# Mutating a minibinder against a bacterial archease domain

Target, a bacterial archease domain-containing protein: MDYRIFDHTADLGVEVTGASLEELYAGAALTLFDLLTDLSSVRAGGVREIVVSGEDPADLLVNFLREILYAWNGDGFLLKSCLVREVSPMRLKALLRGETYDPARHRIKQEIKAVTYHQAAVEKTAAGWRARVVFDV

Starting 80-residue minibinder: SERELRRALKEAMHYLRSFIFKANRYRRAGDYEGFREWYRYAKFYANAVKKLGKYAPAFKKRVERLVKAFRELERKYRAQ

Backbone model:
Amino acid sequence: MDYRIFDHTADLGVEVTGASLEELYAGAALTLFDLLTDLSSVRAGGVREIVVSGEDPADLLVNFLREILYAWNGDGFLLKSCLVREVSPMRLKALLRGETYDPARHRIKQEIKAVTYHQAAVEKTAAGWRARVVFDV
Amino acid sequence: SERELRRALKEAMHYLRSFIFKANRYRRAGDYEGFREWYRYAKFYANAVKKLGKYAPAFKKRVERLVKAFRELERKYRAQ
Repeated sequence: MDYRIFDHTADLGVEVTGASLEELYAGAALTLFDLLTDLSSVRAGGVREIVVSGEDPADLLVNFLREILYAWNGDGFLLKSCLVREVSPMRLKALLRGETYDPARHRIKQEIKAVTYHQAAVEKTAAGWRARVVFDV
Repeated sequence: SERELRRALKEAMHYLRSFIFKANRYRRAGDYEGFREWYRYAKFYANAVKKLGKYAPAFKKRVERLVKAFRELERKYRAQ
């Protein structure tokens, strides 16, 4: 995954790139959890499958990241790896692997309250795809 | 505008859903100080969702389900 932080005042903005939409969405999900915790501390234990819809690629991105954030907030699920499949402009299916938060092994680097629509974008580029999303922290 | 209202409502619903989940996680863990804190945030956004939902009838069912989920959280808060 490749990302950079572009806004770090009251919110946390990221720009993510990928060679395909599948890689872009998967990279965005991994970016969220690398900001939240240390990905290297997370083991690929449990698996869950999700299907997500949106009105356009940016709305789909926001809805996808929100679903994974709900799993963290509700169950303490920490994402380790993500396989995004069956991607269209308005739908994706993802296989999520990770584990439940263990305070003896995991450190939370950044509380993330929300995935916002602020500056949310998904754009095709010469090299593939680029996304922007802003998190409320 | 209608687009701005839709986005504001969806965002308020996202906050409310997130905070209901968080509050319940703290409650199940027995951390009642954390439960109280996240319940208060959830209550604020429940009020926002109710207000904005009045102007967005296309979201009626989603708003009703989420407000119902908040009322269940509220019942647990008052029972402690």

The target site combines helical residues (including D59, R66, E67, Y70 and W72 to G74), strand residues (K113 to T116, D136) and loops (including E55, E111 and Y117). The binder faces it mainly with its first helix.

Nothing here was measured: all structures and binding effects are computed. Each variant is compared with the template, the best design so far. Mutated positions are always the binder's.

## F to Y at position 21, K to L at position 50

F21 rests against target Y70, N73 and G74; K50, on the second helix, has no lasting target contact. Would you expect these mutations to loosen the binder's hold?

Prediction: No, they tighten it, and both enter the template. Y21 keeps the same neighbours and L50 stays clear of the target, so the contacts do not explain the gain.

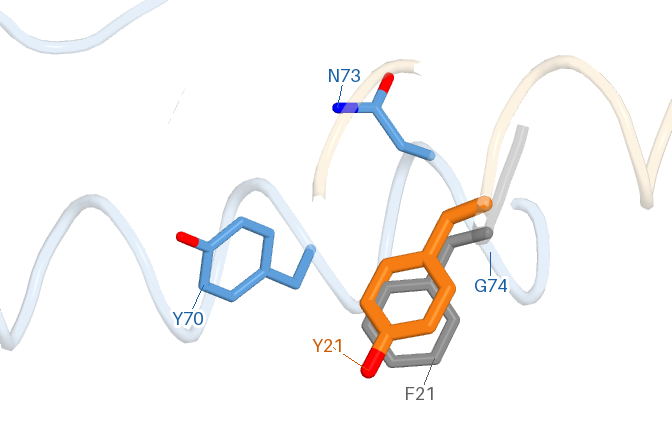
F to Y at position 21 beside target Y70, N73 and G74, with the old side chain gray, the new one orange and target residues blue. Dashes in these pictures mark polar contacts in a single prediction; some don't hold up in repeat predictions, and the text doesn't count them.

## R to V at position 17, Y to L at position 45

R17 forms a salt bridge with target E67 and leans on Y70; Y45 makes no consistent target contact. How does this variant bind compared with the template?

Prediction: Far more weakly, with no reliable placement on the target. Valine cannot pair with an acid, but replacing Y45 might also disturb the binder's fold.

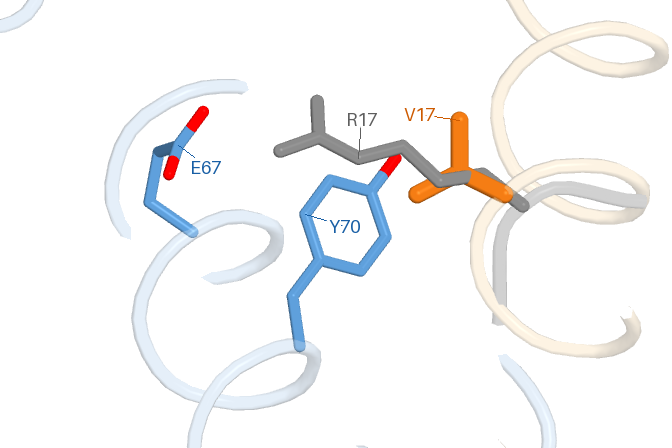
R to V at position 17, with target E67 and Y70.

## E to D at position 11

E11 pairs with target R66, touches T116 and hydrogen-bonds to the Y117 backbone. What's the verdict?

Prediction: Favourable; binding improves, and D11 joins the template. Only the R66 salt bridge remains. The shorter acid may hold that pairing with less strain.

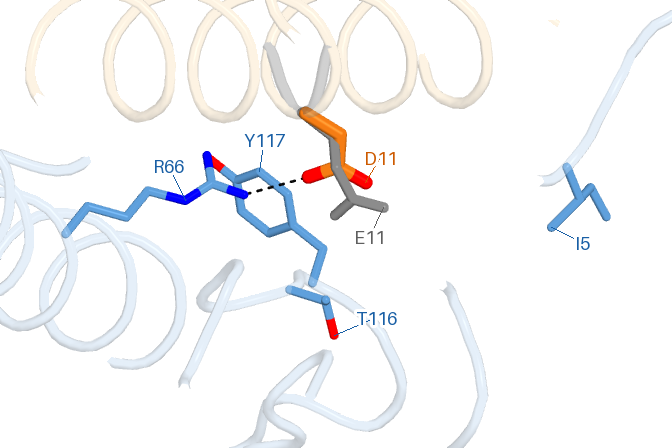
E to D at position 11, with target R66, T116 and Y117.

## R to M at position 7, Y to R at position 15

R7 lies against target Y117. Y15 touches target H8, A114 and D136, hydrogen-bonding to the last. Would you expect a looser hold?

Prediction: No, it tightens, and both mutations are kept. M7 still meets Y117, while R15 touches A114 and forms a salt bridge with D136. Binder W38 and Y41 also reach target K113. The new charge pair is a plausible cause, though this variant alone cannot establish that.

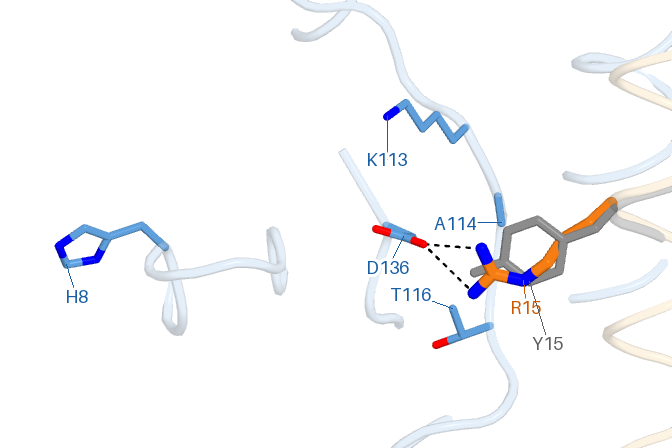
Y to R at position 15, with target H8, A114 and D136.

## H to D at position 14

H14 nestles among target R66, Y70 and A114, hydrogen-bonding to Y70 and the V115 backbone. Describe this variant's binding relative to the template.

Prediction: It binds more weakly. D14 pairs with R66 and keeps the Y70 bond, but loses A114 and V115. Partly burying a charge, close to the binder's own D11, may cost more than the salt bridge returns.

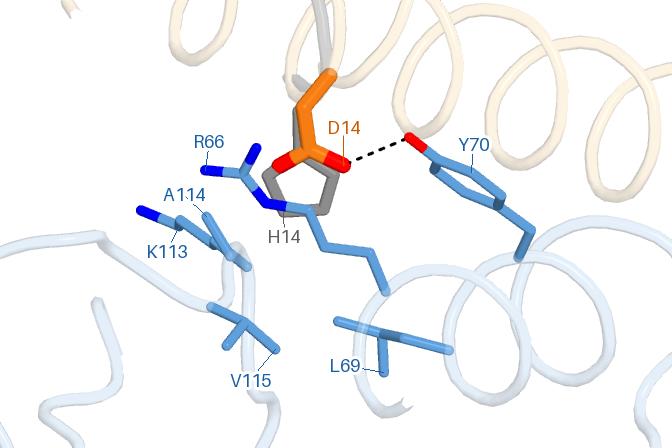
H to D at position 14, with target R66, Y70, A114 and V115.

## M to Y at position 7, K to R at position 10, K to M at position 22

M7 and K10 both touch target Y117; K10 also hydrogen-bonds to it and pairs with D59. K22 touches target N73 and pairs with E111. What's the verdict?

Prediction: Unfavourable, with weaker binding. Y7 still meets Y117. R10 keeps its polar bonds and adds target N63, but no longer rests on Y117. M22 loses the E111 salt bridge, one possible cause among several.

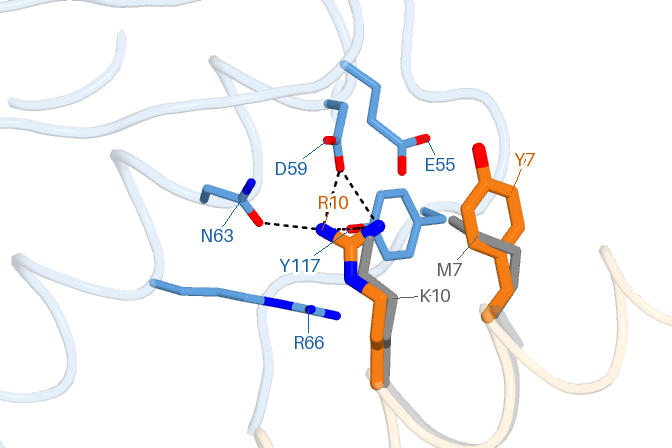
M to Y at position 7 and K to R at position 10, with target D59, N63 and Y117.

## H to S at position 14

The template's H14 contacts target R66, Y70, A114 and V115. Would you expect serine to loosen the hold?

Prediction: No, the hold is about the same, and H14 stays. S14 hydrogen-bonds to R66 and Y70, and binder S18 gains a bond to target N73. Serine also gives up A114 and V115, suggesting that aspartate's charge was the greater problem.

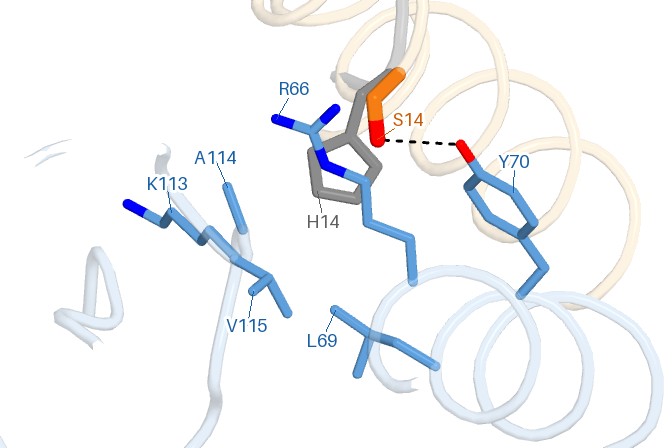
H to S at position 14, with target R66, Y70, A114 and V115.

## R to Y at position 6, K to Y at position 22, R to K at position 28

R6 pairs with target E55, K22 pairs with E111 and touches N73, and R28 hydrogen-bonds to the G74 backbone. How does this variant compare with the template?

Prediction: It binds far more weakly, and no dependable bound arrangement emerges. Removing two salt-bridging charges at once may be responsible, but the three mutations cannot be judged separately.

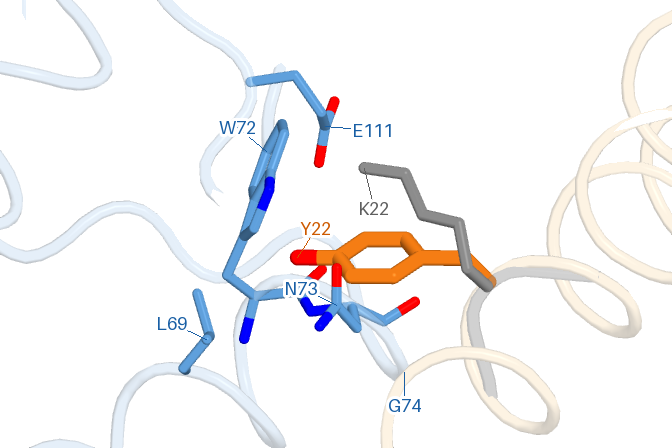
K to Y at position 22, overlaid on the template's pose, with target W72, N73 and E111.

## K to E at position 10

K10 pairs with target D59 and both touches and hydrogen-bonds to Y117. What's the verdict on reversing its charge?

Prediction: Unfavourable; binding weakens. E10 only grazes target R66 and Y117. An acid probably fits poorly here because D59 repels it.

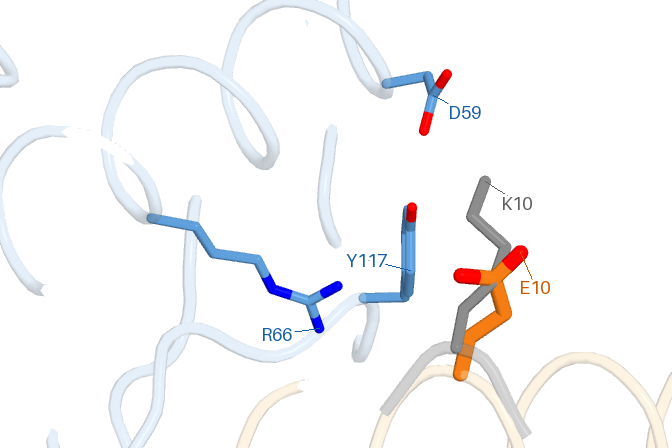
K to E at position 10, with target D59, R66 and Y117.

## R to F at position 15, Y to R at position 41

R15 touches target A114 and pairs with D136; Y41 touches and hydrogen-bonds to target K113. Would you expect the hold to loosen?

Prediction: Yes, greatly. F15 keeps the packing without the salt bridge, and R41 brings a positive charge near K113. Lost attraction and added repulsion may both contribute.

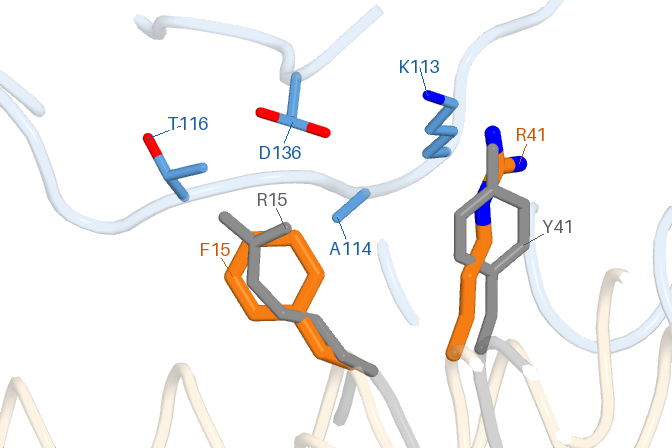
R to F at position 15 and Y to R at position 41, with target K113, A114 and D136.

## R to S at position 15, K to F at position 22

R15 and K22 form salt bridges with target D136 and E111, respectively. Describe this variant's binding relative to the template.

Prediction: It binds far more weakly. S15 merely brushes target A114, and F22 lies against E111 and K113. Both bridges disappear, as do binder R17's pairing with target E67 and Y21's contact with Y70. New contacts near the helix's start suggest that it shifts.

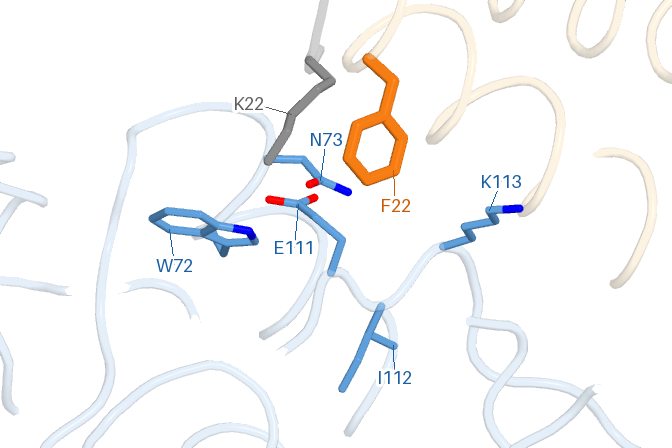
K to F at position 22, with target N73, E111 and K113.

## M to R at position 7

M7 rests on target Y117. What's the verdict on restoring the starting residue?

Prediction: Neutral; binding is essentially unchanged, and M7 stays. R7 also rests on Y117, probably because either long chain can cover the ring. This points to R15 as the source of the earlier joint gain.

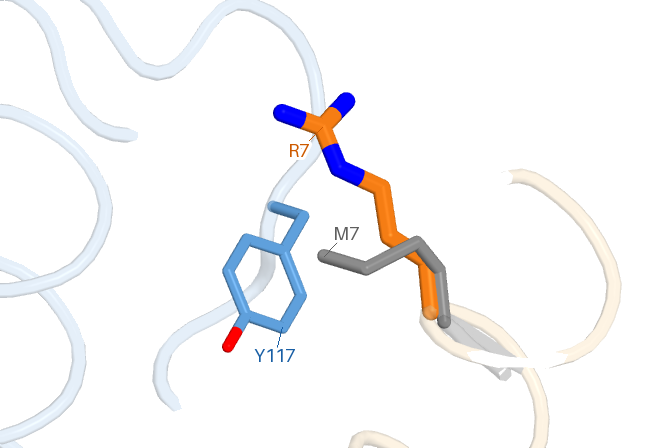
M to R at position 7, with target Y117.

## R to M at position 25

R25 hydrogen-bonds to the backbone of target W72 and N73 and touches W72 and G76. Would you expect methionine to loosen the hold?

Prediction: Yes, sharply. M25 finds no lasting contact, and binder R28 loses its bond to target G74. Arginine likely anchors this end by donating hydrogen bonds to backbone carbonyls at the end of a target helix, which methionine's side chain cannot do.

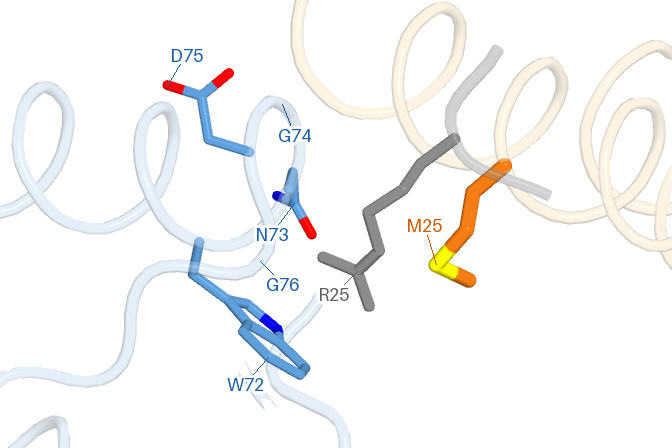
R to M at position 25, with target W72, N73, G74 and G76.

## R to G at position 15, Y to F at position 21

R15 contacts target A114 and D136, while Y21 lies against Y70, N73 and G74. How does this variant bind compared with the template?

Prediction: More weakly. F21 keeps those neighbours, but G15 loses touch with the target. The missing salt bridge is a likely cause, though glycine's flexibility or the lost Y21 hydroxyl could contribute.

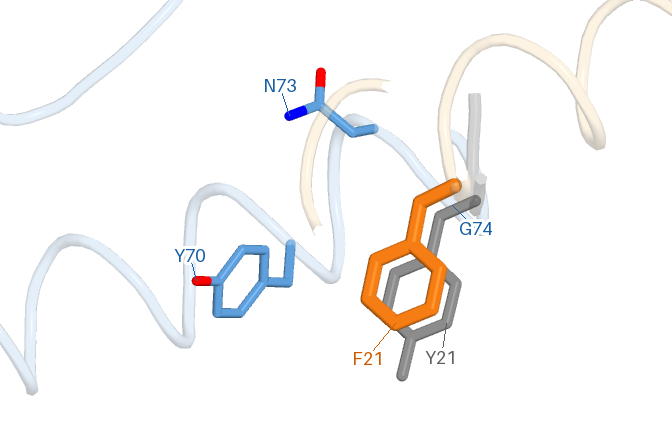
Y to F at position 21, with target Y70, N73 and G74.

## S to G at position 18, Y to L at position 41, Q to L at position 80

S18 touches target Y70, Y41 touches and hydrogen-bonds to K113, and terminal Q80 has no regular target contact. What's the verdict?

Prediction: Favourable; binding improves, and all three enter the template. G18 only skims target Y70 and N73, L41 scarcely reaches K113, and L80 remains uninvolved. These lighter contacts do not explain the gain, and no single mutation can be credited.

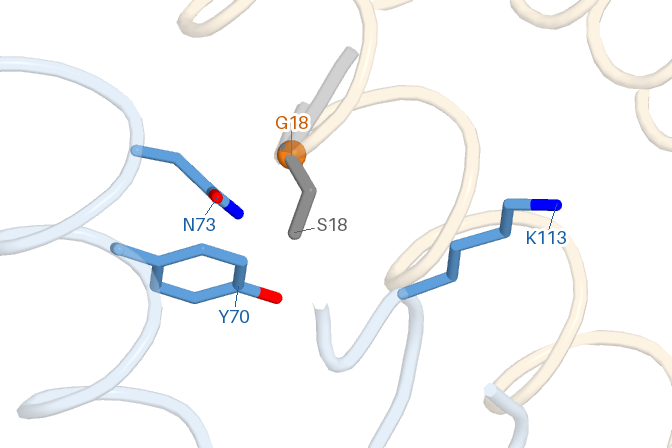
S to G at position 18, with target Y70, N73 and K113.

## M to R at position 7

In the updated template, M7 still touches target Y117. Would you expect arginine to loosen the hold now?

Prediction: No, it is again about the same, and M7 is retained. R7 makes the same contact, so charge seems unimportant here.

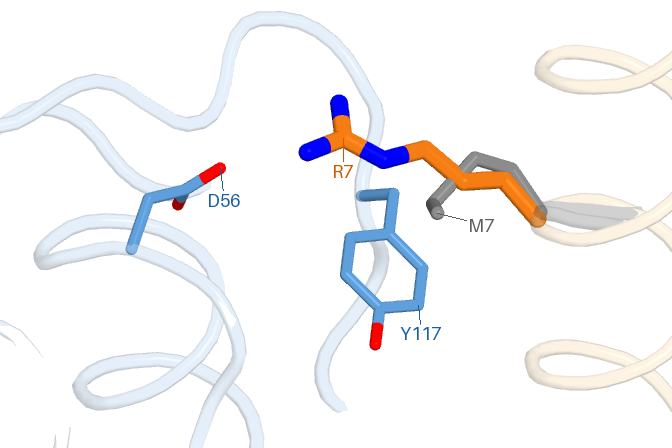
M to R at position 7, with target D56 and Y117.

## The resulting design

The best design overall: SERELRMALKDAMHRLRGFIYKANRYRRAGDYEGFREWYRLAKFYANAVLKLGKYAPAFKKRVERLVKAFRELERKYRAL

It carries M7, D11, R15, G18, Y21, L41, L50 and L80. It is predicted to bind far better than the starting design, with a confidently modelled interface.

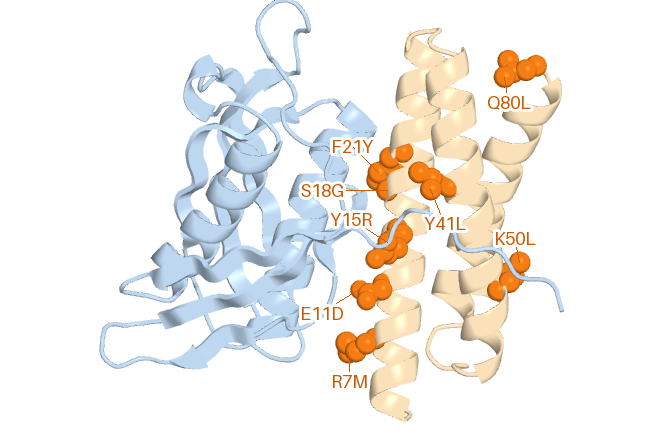
The whole final complex, with the target pale blue, the binder pale orange and side chains that differ from the start as orange spheres.

## What this target wants from a binder

The predictions favour a helix that lines up positive side chains with the target's acids: binder R6 with E55, K10 with D59, R15 with D136, R17 with E67 and K22 with E111. Support is clearest for K10 and R15; the others were changed only in combinations. They also favour binder R25 bonding to the backbone of target W72 and N73, and a short acid at position 11 facing target R66.

Between these anchors, an aromatic ring at binder position 21 covers target Y70, N73 and G74, while binder F19 and W38 meet target K113. Position 7 accepts methionine or arginine against target Y117, and position 14 accepts histidine or serine.

The predictions argue against acids at binder positions 10 and 14, removing the hydrogen-bond donors at position 25 and, less certainly, placing a positive charge at position 41 beside target K113.